# An antibody Fv against the loop and helices of BlpT

This site on the helicase BlpT from Streptococcus halichoeri posed two chemical problems at once. A short loop offered an arginine, a glutamate and backbone groups to hydrogen-bond with, while the adjoining helix offered greasy side chains flanked by polar ones. An antibody had to suit both in one pose.

Target sequence, possibly a single domain: MEDKKFLETALQKISNFREAVLNDIPDSMDKRKLLGYIDDAISGLKSSKKINNKTFINLERFYQSSSMLIGLSTLRLEGVCYITWRDYDKFHFDHVKPNLKLYGNVFLM

Starting Fv: VH: QVQLVQSGAEVKKPGSSVKVSCKASGGSFRKRAFSWVRQAPGQGLEWMGGIYLIYGITNYAQKFQGRVTITADESTSTAYMELSSLRSEDTAVYYCARGGAKTSDLYFAYWGRGTLVTVSS VL: DIQMTQSPSTLSASVGDRVTITCRASEGISTYLAWYQQKPGKAPKLLIYKATTLQSGVPSRFSGSRSGTEFTLTISSLQPDDFATYYCQQSSRTPFTFGGGTKVEIK

Backbone model:
Amino acid sequence: MEDKKFLETALQKISNFREAVLNDIPDSMDKRKLLGYIDDAISGLKSSKKINNKTFINLERFYQSSSMLIGLSTLRLEGVCYITWRDYDKFHFDHVKPNLKLYGNVFLM
Amino acid sequence: QVQLVQSGAEVKKPGSSVKVSCKASGGSFRKRAFSWVRQAPGQGLEWMGGIYLIYGITNYAQKFQGRVTITADESTSTAYMELSSLRSEDTAVYYCARGGAKTSDLYFAYWGRGTLVTVSS
Amino acid sequence: DIQMTQSPSTLSASVGDRVTITCRASEGISTYLAWYQQKPGKAPKLLIYKATTLQSGVPSRFSGSRSGTEFTLTISSLQPDDFATYYCQQSSRTPFTFGGGTKVEIK
């Protein structure tokens, strides 16, 4: 996948998830934490012009932190939130996970 | 008044494909998901998948993954569902459905009349 | 997948009866639950969404309720137009599964 297309696709899918979280999840501490992870990922993507090892590591950190929060809290993804998260999850599996083995360390949770 | 007009009944042989259309009128096509639901004769309703146009997402029930393709054509306000490798158990009425402004994309306020697809030797 | 167990499968009733139909989700689905009515040869019609919200144009004799993972559709006084098959559907997580249906028949 071309660098520009990768960055635009990642940004669009994470932004879709952000919008669903804002609209559908009740306000809570866990929602604020999740939005924090989301906003950090978006900021990193917007500041990048080329993909590199840090790009993949940052996306992996976002994925692991968000997955852990969702799995260990009462913050259950449903409806549109679930659809948009699963869409990013597939992108992450197809385009981020394979590149972590090529570019650097995998963050463990 | 949202209306969903579906293509006509089809008779198909096993192993072939069918493409059912669903034309929307009377509302914003671009902002609402289209979902596809089927019903075998004498049986209940089965969600097949949907296309979520605002997000550019297509989602399929795992049972149909690899055999179903859901698309849309904005210029004609038409959604399509194509099912390949047809079997006799795919004989069903195929409905398109969509939400409304108040129900969101998750609750199907509007339905097509259904398209009977018969798969027989 | 989330399974929706609907009961009863068939219900015999008279005009004027109070009718209760239940769905149980195999896991938590919050309020992501709809009720549909279907008559023979026709498409389903949305009655209730978000577990308890009445769809526009649906008579007030229809109501929905929730207790945990158990959801109930109630028809307070059955009318001739209400003899039909009823389905619940969850929209918490894909695939958005339906219950098996409840056929409400004239006694």
């Amino acid at each position: 996948m071309e660098d520009k297309k990768f960055l635009e696709t990642a940004l669009q899918k994470i932004s879709n998830f952000r919008e669903a979280v804002l609209n559908d999840i009740p306000d809570s501490m866990d929602k604020r934490k999740l939005l924090g992870y989301i906003d950090d990922a978006i900021s990193g993507l917007k500041s990048s012009k080329k993909i590199n090892n840090k790009t993949f590591i940052n996306l992996e950190r976002f994925y692991q932190s968000s997955s852990m929060l969702i799995g260990l809290s009462t913050l259950r993804l449903e409806g549109v939130c679930y659809i948009t998260w699963r869409d990013y999850d597939k992108f992450h599996f197809d385009h981020v996970k394979p590149n972590l083995k090529l570019y650097g360390n995998v963050f463990l949770m | 008044q949202v209306q969903l007009v579906q293509s006509g009944a089809e008779v198909k042989k096993p192993g072939s494909s069918v493409k059912v259309s669903c034309k929307a009128s009377g509302g914003s096509f671009r902002k609402r998901a289209f979902s596809w639901v089927r019903q075998a004769p004498g049986q209940g309703l089965e969600w097949m998948g949907g296309i979520y146009l605002i997000y550019g997402i297509t989602n399929y029930a795992q049972k149909f993954q690899g055999r179903v393709t859901i698309t849309a054509d904005e210029s004609t306000s038409t959604a399509y569902m194509e099912l390949s490798s047809l079997r006799s158990e795919d004989t069903a009425v195929y409905y398109c459905a969509r939400g409304g402004a108040k129900t969101s994309d998750l609750y199907f306020a509007y339905w097509g009349r259904g398209t009977l697809v018969t798969v027989s030797s | 997948d989330i399974q929706m167990t609907q009961s009863p499968s068939t219900l015999s009733a008279s005009v004027g009866d109070r009718v209760t139909i239940t769905c149980r989700a195999s896991e938590g689905i919050s309020t992501y639950l709809a009720w549909y009515q279907q008559k023979p040869g026709k498409a389903p019609k949305l009655l209730i969404y978000k577990a308890t919200t009445l769809q526009s144009g649906v008579p007030s004799r229809f109501s929905g309720s929730r207790s945990g993972t158990e959801f109930t559709l109630t028809i307070s006084s059955l009318q001739p137009d209400d003899f039909a098959t009823y389905y619940c559907q969850q929209s918490s997580r894909t695939p958005f599964t339906f219950g098996g249906g409840t056929k409400v028949e004239i006694k």

All structures and binding outcomes here were computed, and none was measured. Numbering is sequential along each chain; H: and L: mark the binder's heavy and light chains, and target residues carry no prefix.

In the starting model, the light chain met the loop from R76 to G79 and reached Y82 and I83 on the helix. The heavy chain covered V80, I83, T84 and D87, and also reached G79 and N16. Each mutant was built on the best design so far, called the reference, and compared with it.

## CDR-L3 and its neighbouring loops

Given L:S92→Y, the model expected greatly diminished binding. The serine had packed against E78, hydrogen-bonded to it and paired its backbone with that of G79. The mutant had no reliable pose. Tyrosine keeps a hydroxyl but carries it beyond a bulky ring, probably too far out for such a close approach.

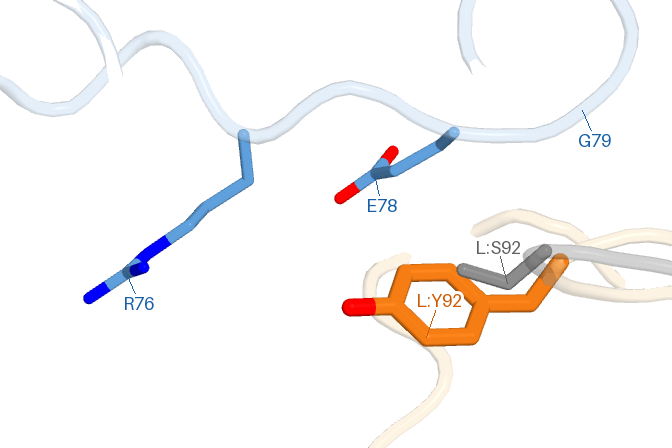
L:S92→Y near R76, E78 and G79, with the old side chain gray, the new one orange and target residues blue. In every panel, a dashed line is a polar contact in that particular model; the text goes by what most predictions agree on, which may be fewer bonds.

Introducing H:S104→K increased the predicted affinity, and this mutant became the reference. Neither residue made a steady target contact from this CDR-H3 position, so the contacts did not explain the gain.

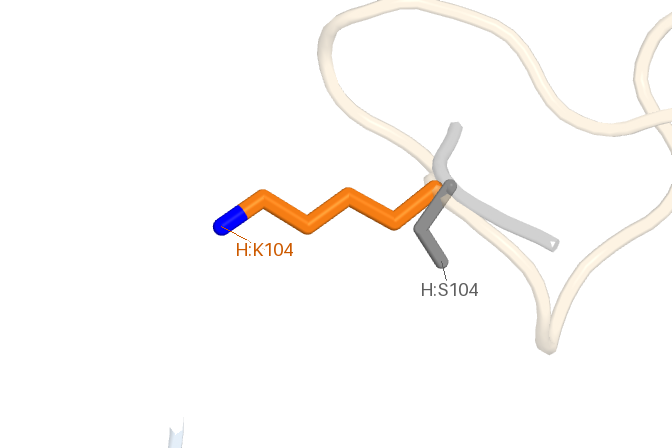
H:S104→K, with no target residue near enough to draw.

With L:T94→I, the computed affinity was sharply lowered. Isoleucine lay against I83 as threonine had, but L:F96 lost its contact with I83 and L:S30 its hydrogen bond to E78. A larger hydrophobe looks apt here, yet it may have displaced its neighbours.

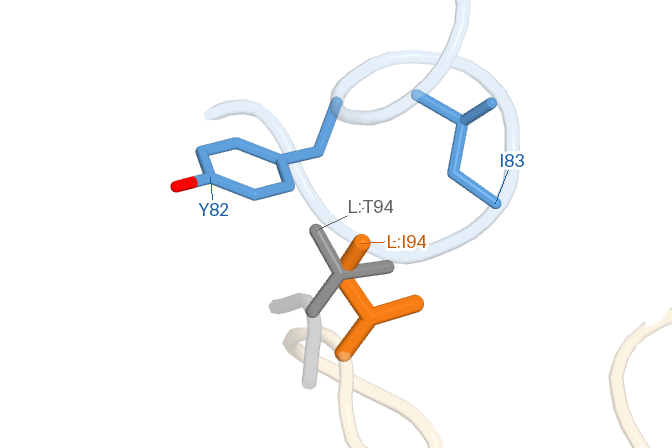
L:T94→I beside Y82 and I83.

For L:G28→P/L:S91→K, binding was expected to be weaker than the reference's. Proline kept the backbone hydrogen bond to R76, and lysine, like serine, only grazed G79. Elsewhere, H:T103 gained a hydrogen bond to D24 and L:Y32 settled against G79, but the H:Y55–N16 and L:S30–E78 bonds and the L:T94–I83 contact disappeared. The Fv seemed to have shifted, though neither mutation could be singled out.

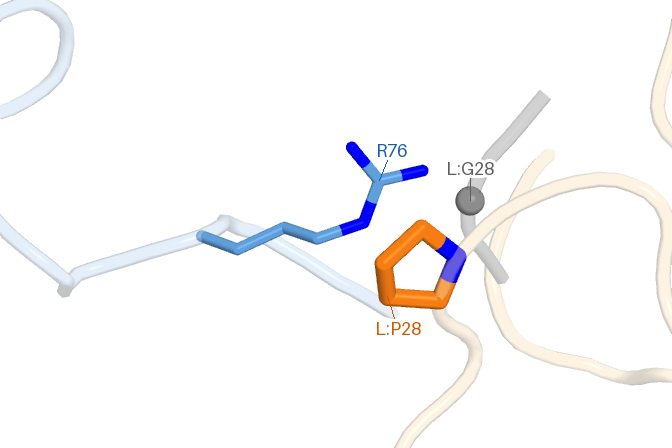
L:G28→P next to R76.

L:S92→Y, now on the background carrying H:K104, was a far worse predicted binder than the reference. The serine's contacts with E78 and G79 again gave way to an uncertain pose, so the CDR-H3 lysine did not rescue it.

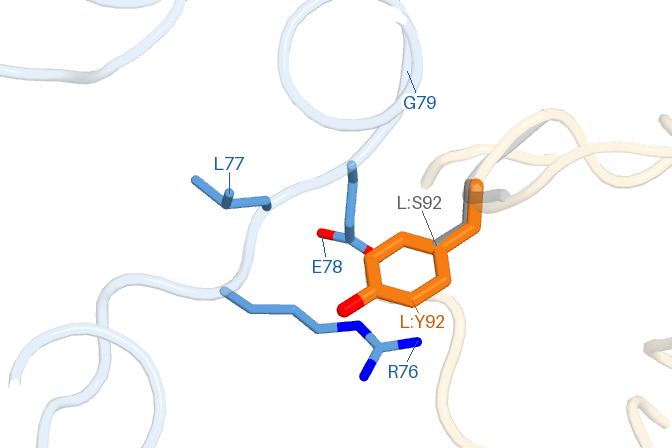
L:S92→Y near R76, L77, E78 and G79, with the mutant overlaid on the reference pose.

## The light chain across E78, G79 and Y82

The computed outcome of L:I29→M/L:T94→V was a gain in binding, and both mutations joined H:K104 in the reference. Methionine brushed R76 as well as E78, which isoleucine had barely reached. Valine, threonine's shape with a methyl replacing the hydroxyl, packed against Y82 instead of I83.

Around them, L:S30 added a backbone hydrogen bond to E78, L:S91 paired its backbone with that of G79, and L:Y32 rested on G79. The L:E27–R76 salt bridge and the bond from L:R93 to the L77 backbone were lost. A closer fit around E78 and G79 plausibly outweighed those losses, but the credit belonged to the pair.

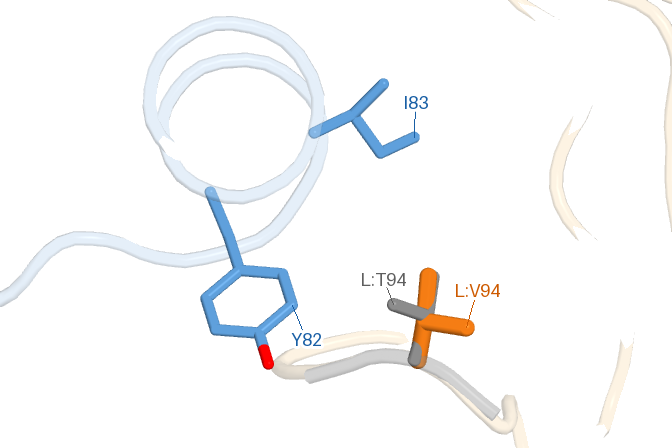
L:T94→V beside Y82 and I83.

Given L:R93→V, the model expected much poorer binding. The arginine had sat near the like charge of R76, an apparent liability, but had also packed against Y82. Valine merely skimmed R86, and the L:G28–R76 and L:S91–G79 backbone bonds went too. The long side chain's packing may have been worth more than any repulsion cost.

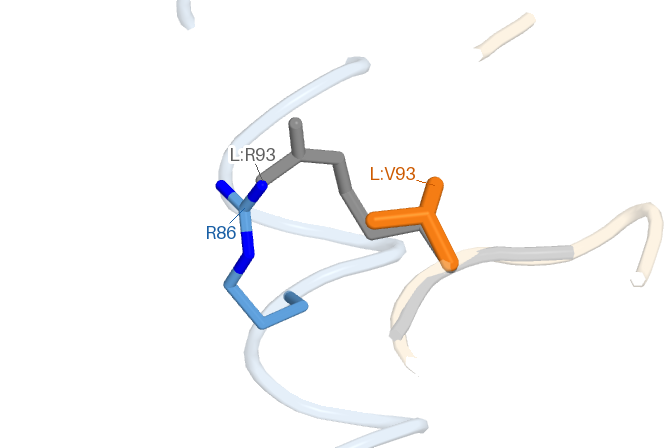
L:R93→V near R86, with the reference binder overlaid on the mutant's pose.

Introducing L:S91→F/L:S92→T decreased the predicted affinity. Phenylalanine hardly reached G79 and lost the serine's backbone bond. Threonine kept its own backbone bond to G79 and its packing on E78, but not the hydrogen bond to E78. H:T103 picked up contacts with D24, G79 and V80, while H:Y55–N16, L:G28–R76 and L:Y32–G79 were lost. Added bulk at either position could have eased the light chain away from the loop.

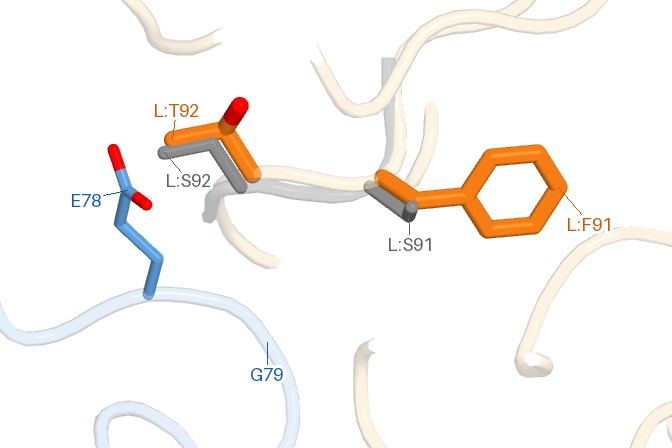
L:S91→F/L:S92→T against E78 and G79.

With L:Y32→A/L:S91→R, the modelled affinity fell steeply. The tyrosine had covered E78 and G79, and the serine had bonded to the G79 backbone; the mutant could not be placed with confidence. Arginine might seem a natural partner for a glutamate-bearing loop, but this pair removed a packing surface and put a long chain where a short one had fitted. Either could have been responsible.

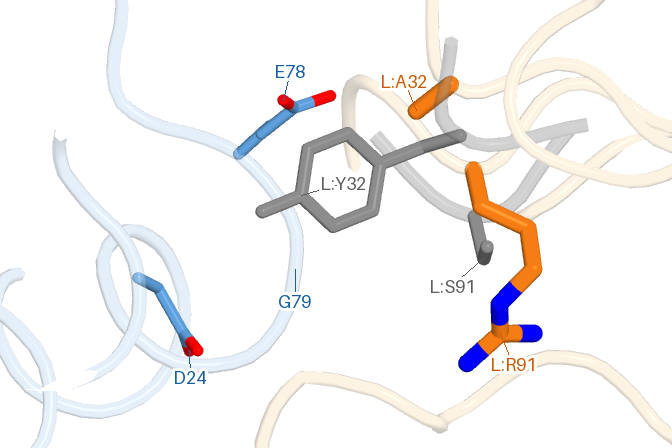
L:Y32→A/L:S91→R near D24, E78 and G79.

For H:L53→P/L:M29→I, expected binding was far weaker than the reference's. The leucine had no steady target contact and the methionine only light ones with R76 and E78, yet no dependable pose emerged. Isoleucine had been compatible with a pose in earlier designs, which cast suspicion on proline distorting CDR-H2, although it was not tested alone.

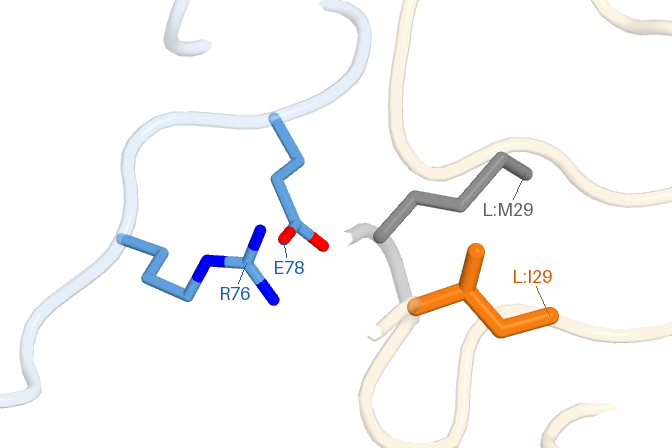
L:M29→I near R76 and E78.

The L:V94→L mutant was predicted to be a much worse binder. Leucine reached both Y82 and I83, where valine had packed only on Y82, but the L:F96–I83 contact and L:S91–G79 backbone bond were lost. Isoleucine here had also cost the L:F96 contact, suggesting room for a threonine-sized residue and little more.

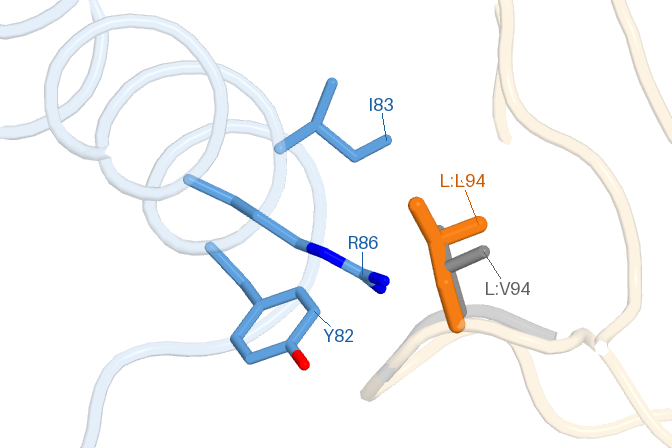
L:V94→L among Y82, I83 and R86.

## CDR-H2 and the light-chain contacts with E78

The computed outcome of H:Y55→M/L:S92→M was a large loss of binding. The tyrosine had spanned N16, V80 and T84, with a backbone hydrogen bond to N16, while the serine had held E78 and G79. The mutant lacked a credible pose. Methionine supplies neither a flat ring nor a hydroxyl, but with both sites altered, the loss could not be apportioned.

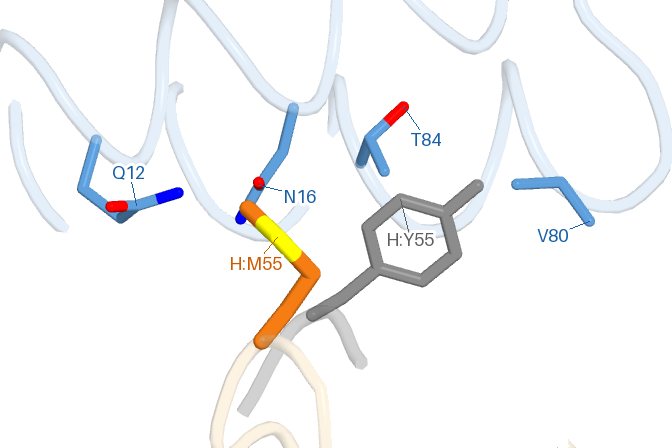
H:Y55→M near Q12, N16, V80 and T84, with the mutant overlaid on the reference pose.

Given H:Y55→D/H:N59→D, the model expected severely diminished binding. The asparagine had only grazed I83, whereas the tyrosine had packed broadly, and the mutant's placement was unresolved. Carboxylates are costly to bury against V80 and I83, and the target's D87 may have added repulsion.

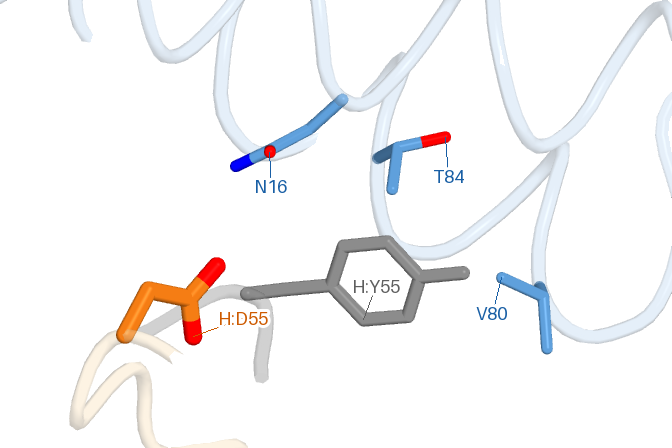
H:Y55→D near N16, V80 and T84, with the mutant overlaid on the reference pose.

Introducing H:Y55→L alone greatly decreased the predicted affinity. No trustworthy pose replaced the one in which tyrosine lay across N16, V80 and T84. Leucine is hydrophobic and retains the same backbone groups, so the loss pointed to the tyrosine side chain itself, probably its broad ring.

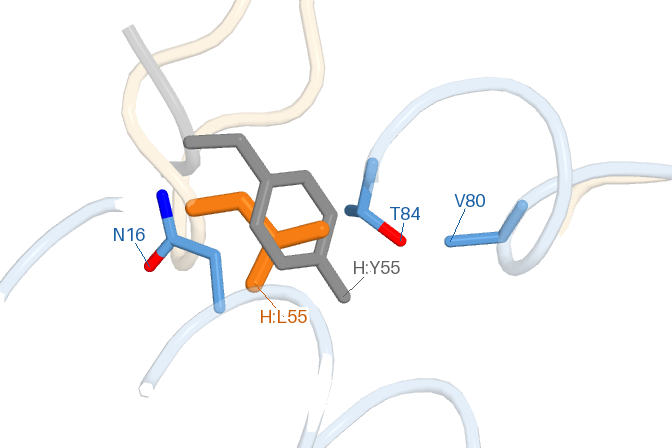
H:Y55→L beside N16, V80 and T84.

With H:Y55→V/L:Y32→A, the computed affinity was again sharply lowered. This removed one ring from the helical surface and another from E78 and G79, and the model found no convincing arrangement. Since leucine at H:55 had sufficed for a large loss, the result said little about L:Y32 itself.

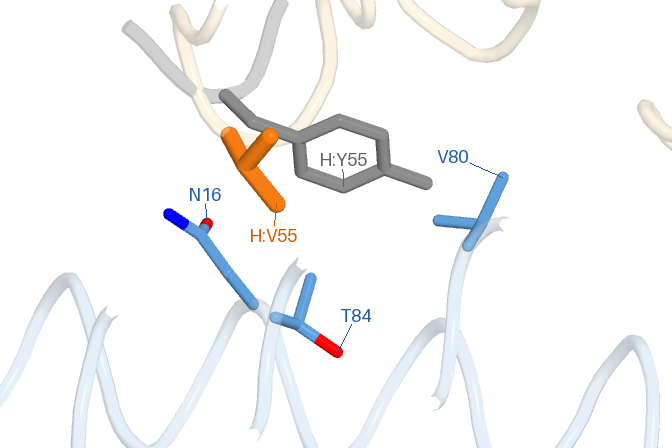
H:Y55→V beside N16, V80 and T84.

For H:Y52→F/L:Y32→I, binding was expected to be much weaker than the reference's. Phenylalanine preserved the packing on I83. Isoleucine kept contact with E78 but not G79, and L:F96 came off I83. A branched side chain may cover the loop less well than a flat ring, though the missing H:52 hydroxyl could also have mattered.

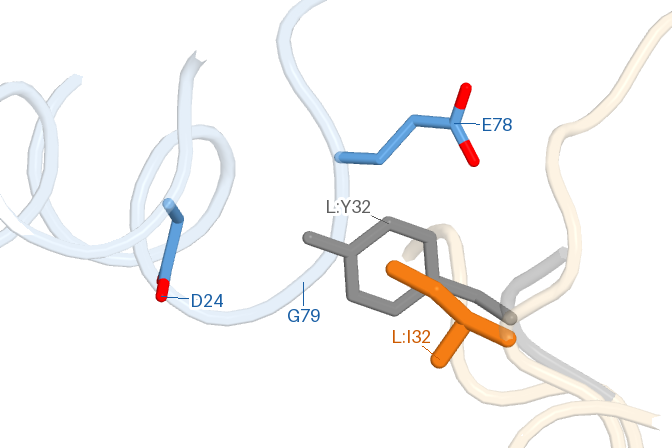
L:Y32→I near D24, E78 and G79.

L:S92→Y, placed on the reference carrying L:M29 and L:V94, was a far worse predicted binder. Once more the serine's hold on E78 and G79 gave way to no reliable pose. The adjusted light chain had apparently made no room for a ring.

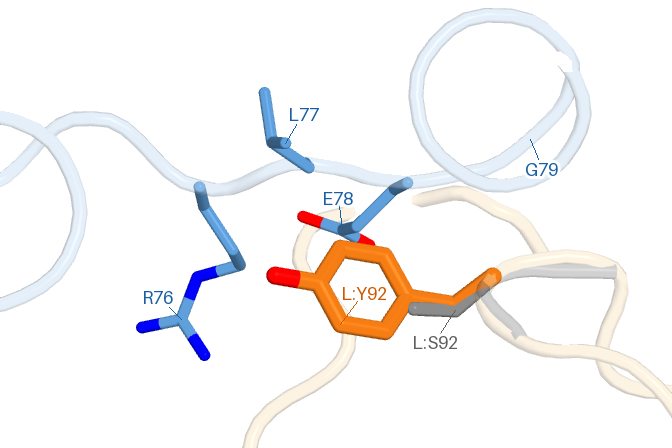
L:S92→Y near R76, L77, E78 and G79, with the mutant overlaid on the reference pose.

## The interface as a whole

The best design carried H:S104→K/L:I29→M/L:T94→V. It was predicted to bind far better than the starting Fv, with moderate confidence in the modelled interface.

Its sequence: VH: QVQLVQSGAEVKKPGSSVKVSCKASGGSFRKRAFSWVRQAPGQGLEWMGGIYLIYGITNYAQKFQGRVTITADESTSTAYMELSSLRSEDTAVYYCARGGAKTKDLYFAYWGRGTLVTVSS VL: DIQMTQSPSTLSASVGDRVTITCRASEGMSTYLAWYQQKPGKAPKLLIYKATTLQSGVPSRFSGSRSGTEFTLTISSLQPDDFATYYCQQSSRVPFTFGGGTKVEIK

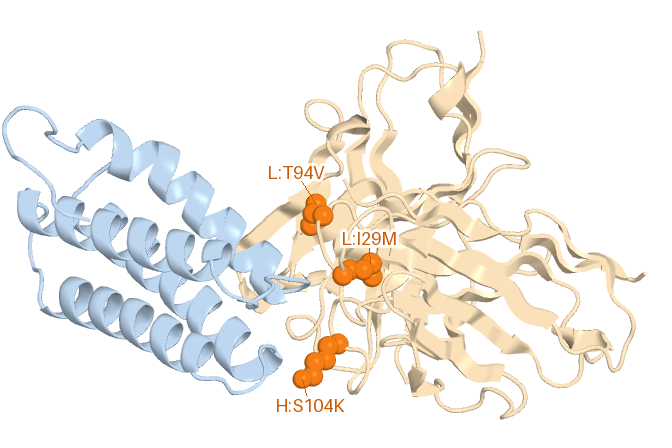
The final complex, with the target pale blue, the binder pale orange and side chains differing from the start as orange spheres.

At the target's loop, the predictions favored a close, hydrogen-bonded fit: small serines at L:91 and L:92 pairing with the G79 backbone, L:S30 and L:S92 bonding to E78, and L:Y32 covering E78 and G79. At Y82, they favored the long L:R93, despite nearby R76, and a compact residue at L:94, with valine preferred in combination with L:M29.

On the helical surface, they favored tyrosine at H:55 across N16, V80 and T84, while H:Y52, H:I57 and L:F96 surrounded I83 and H:L106 lay on G79 and V80. Lysine was preferred at H:104 without an evident contact. The changes to avoid, on these predictions, were added bulk at L:91, L:92 or L:94, shortening L:R93, and replacing the rings at H:55 or, less certainly, L:32.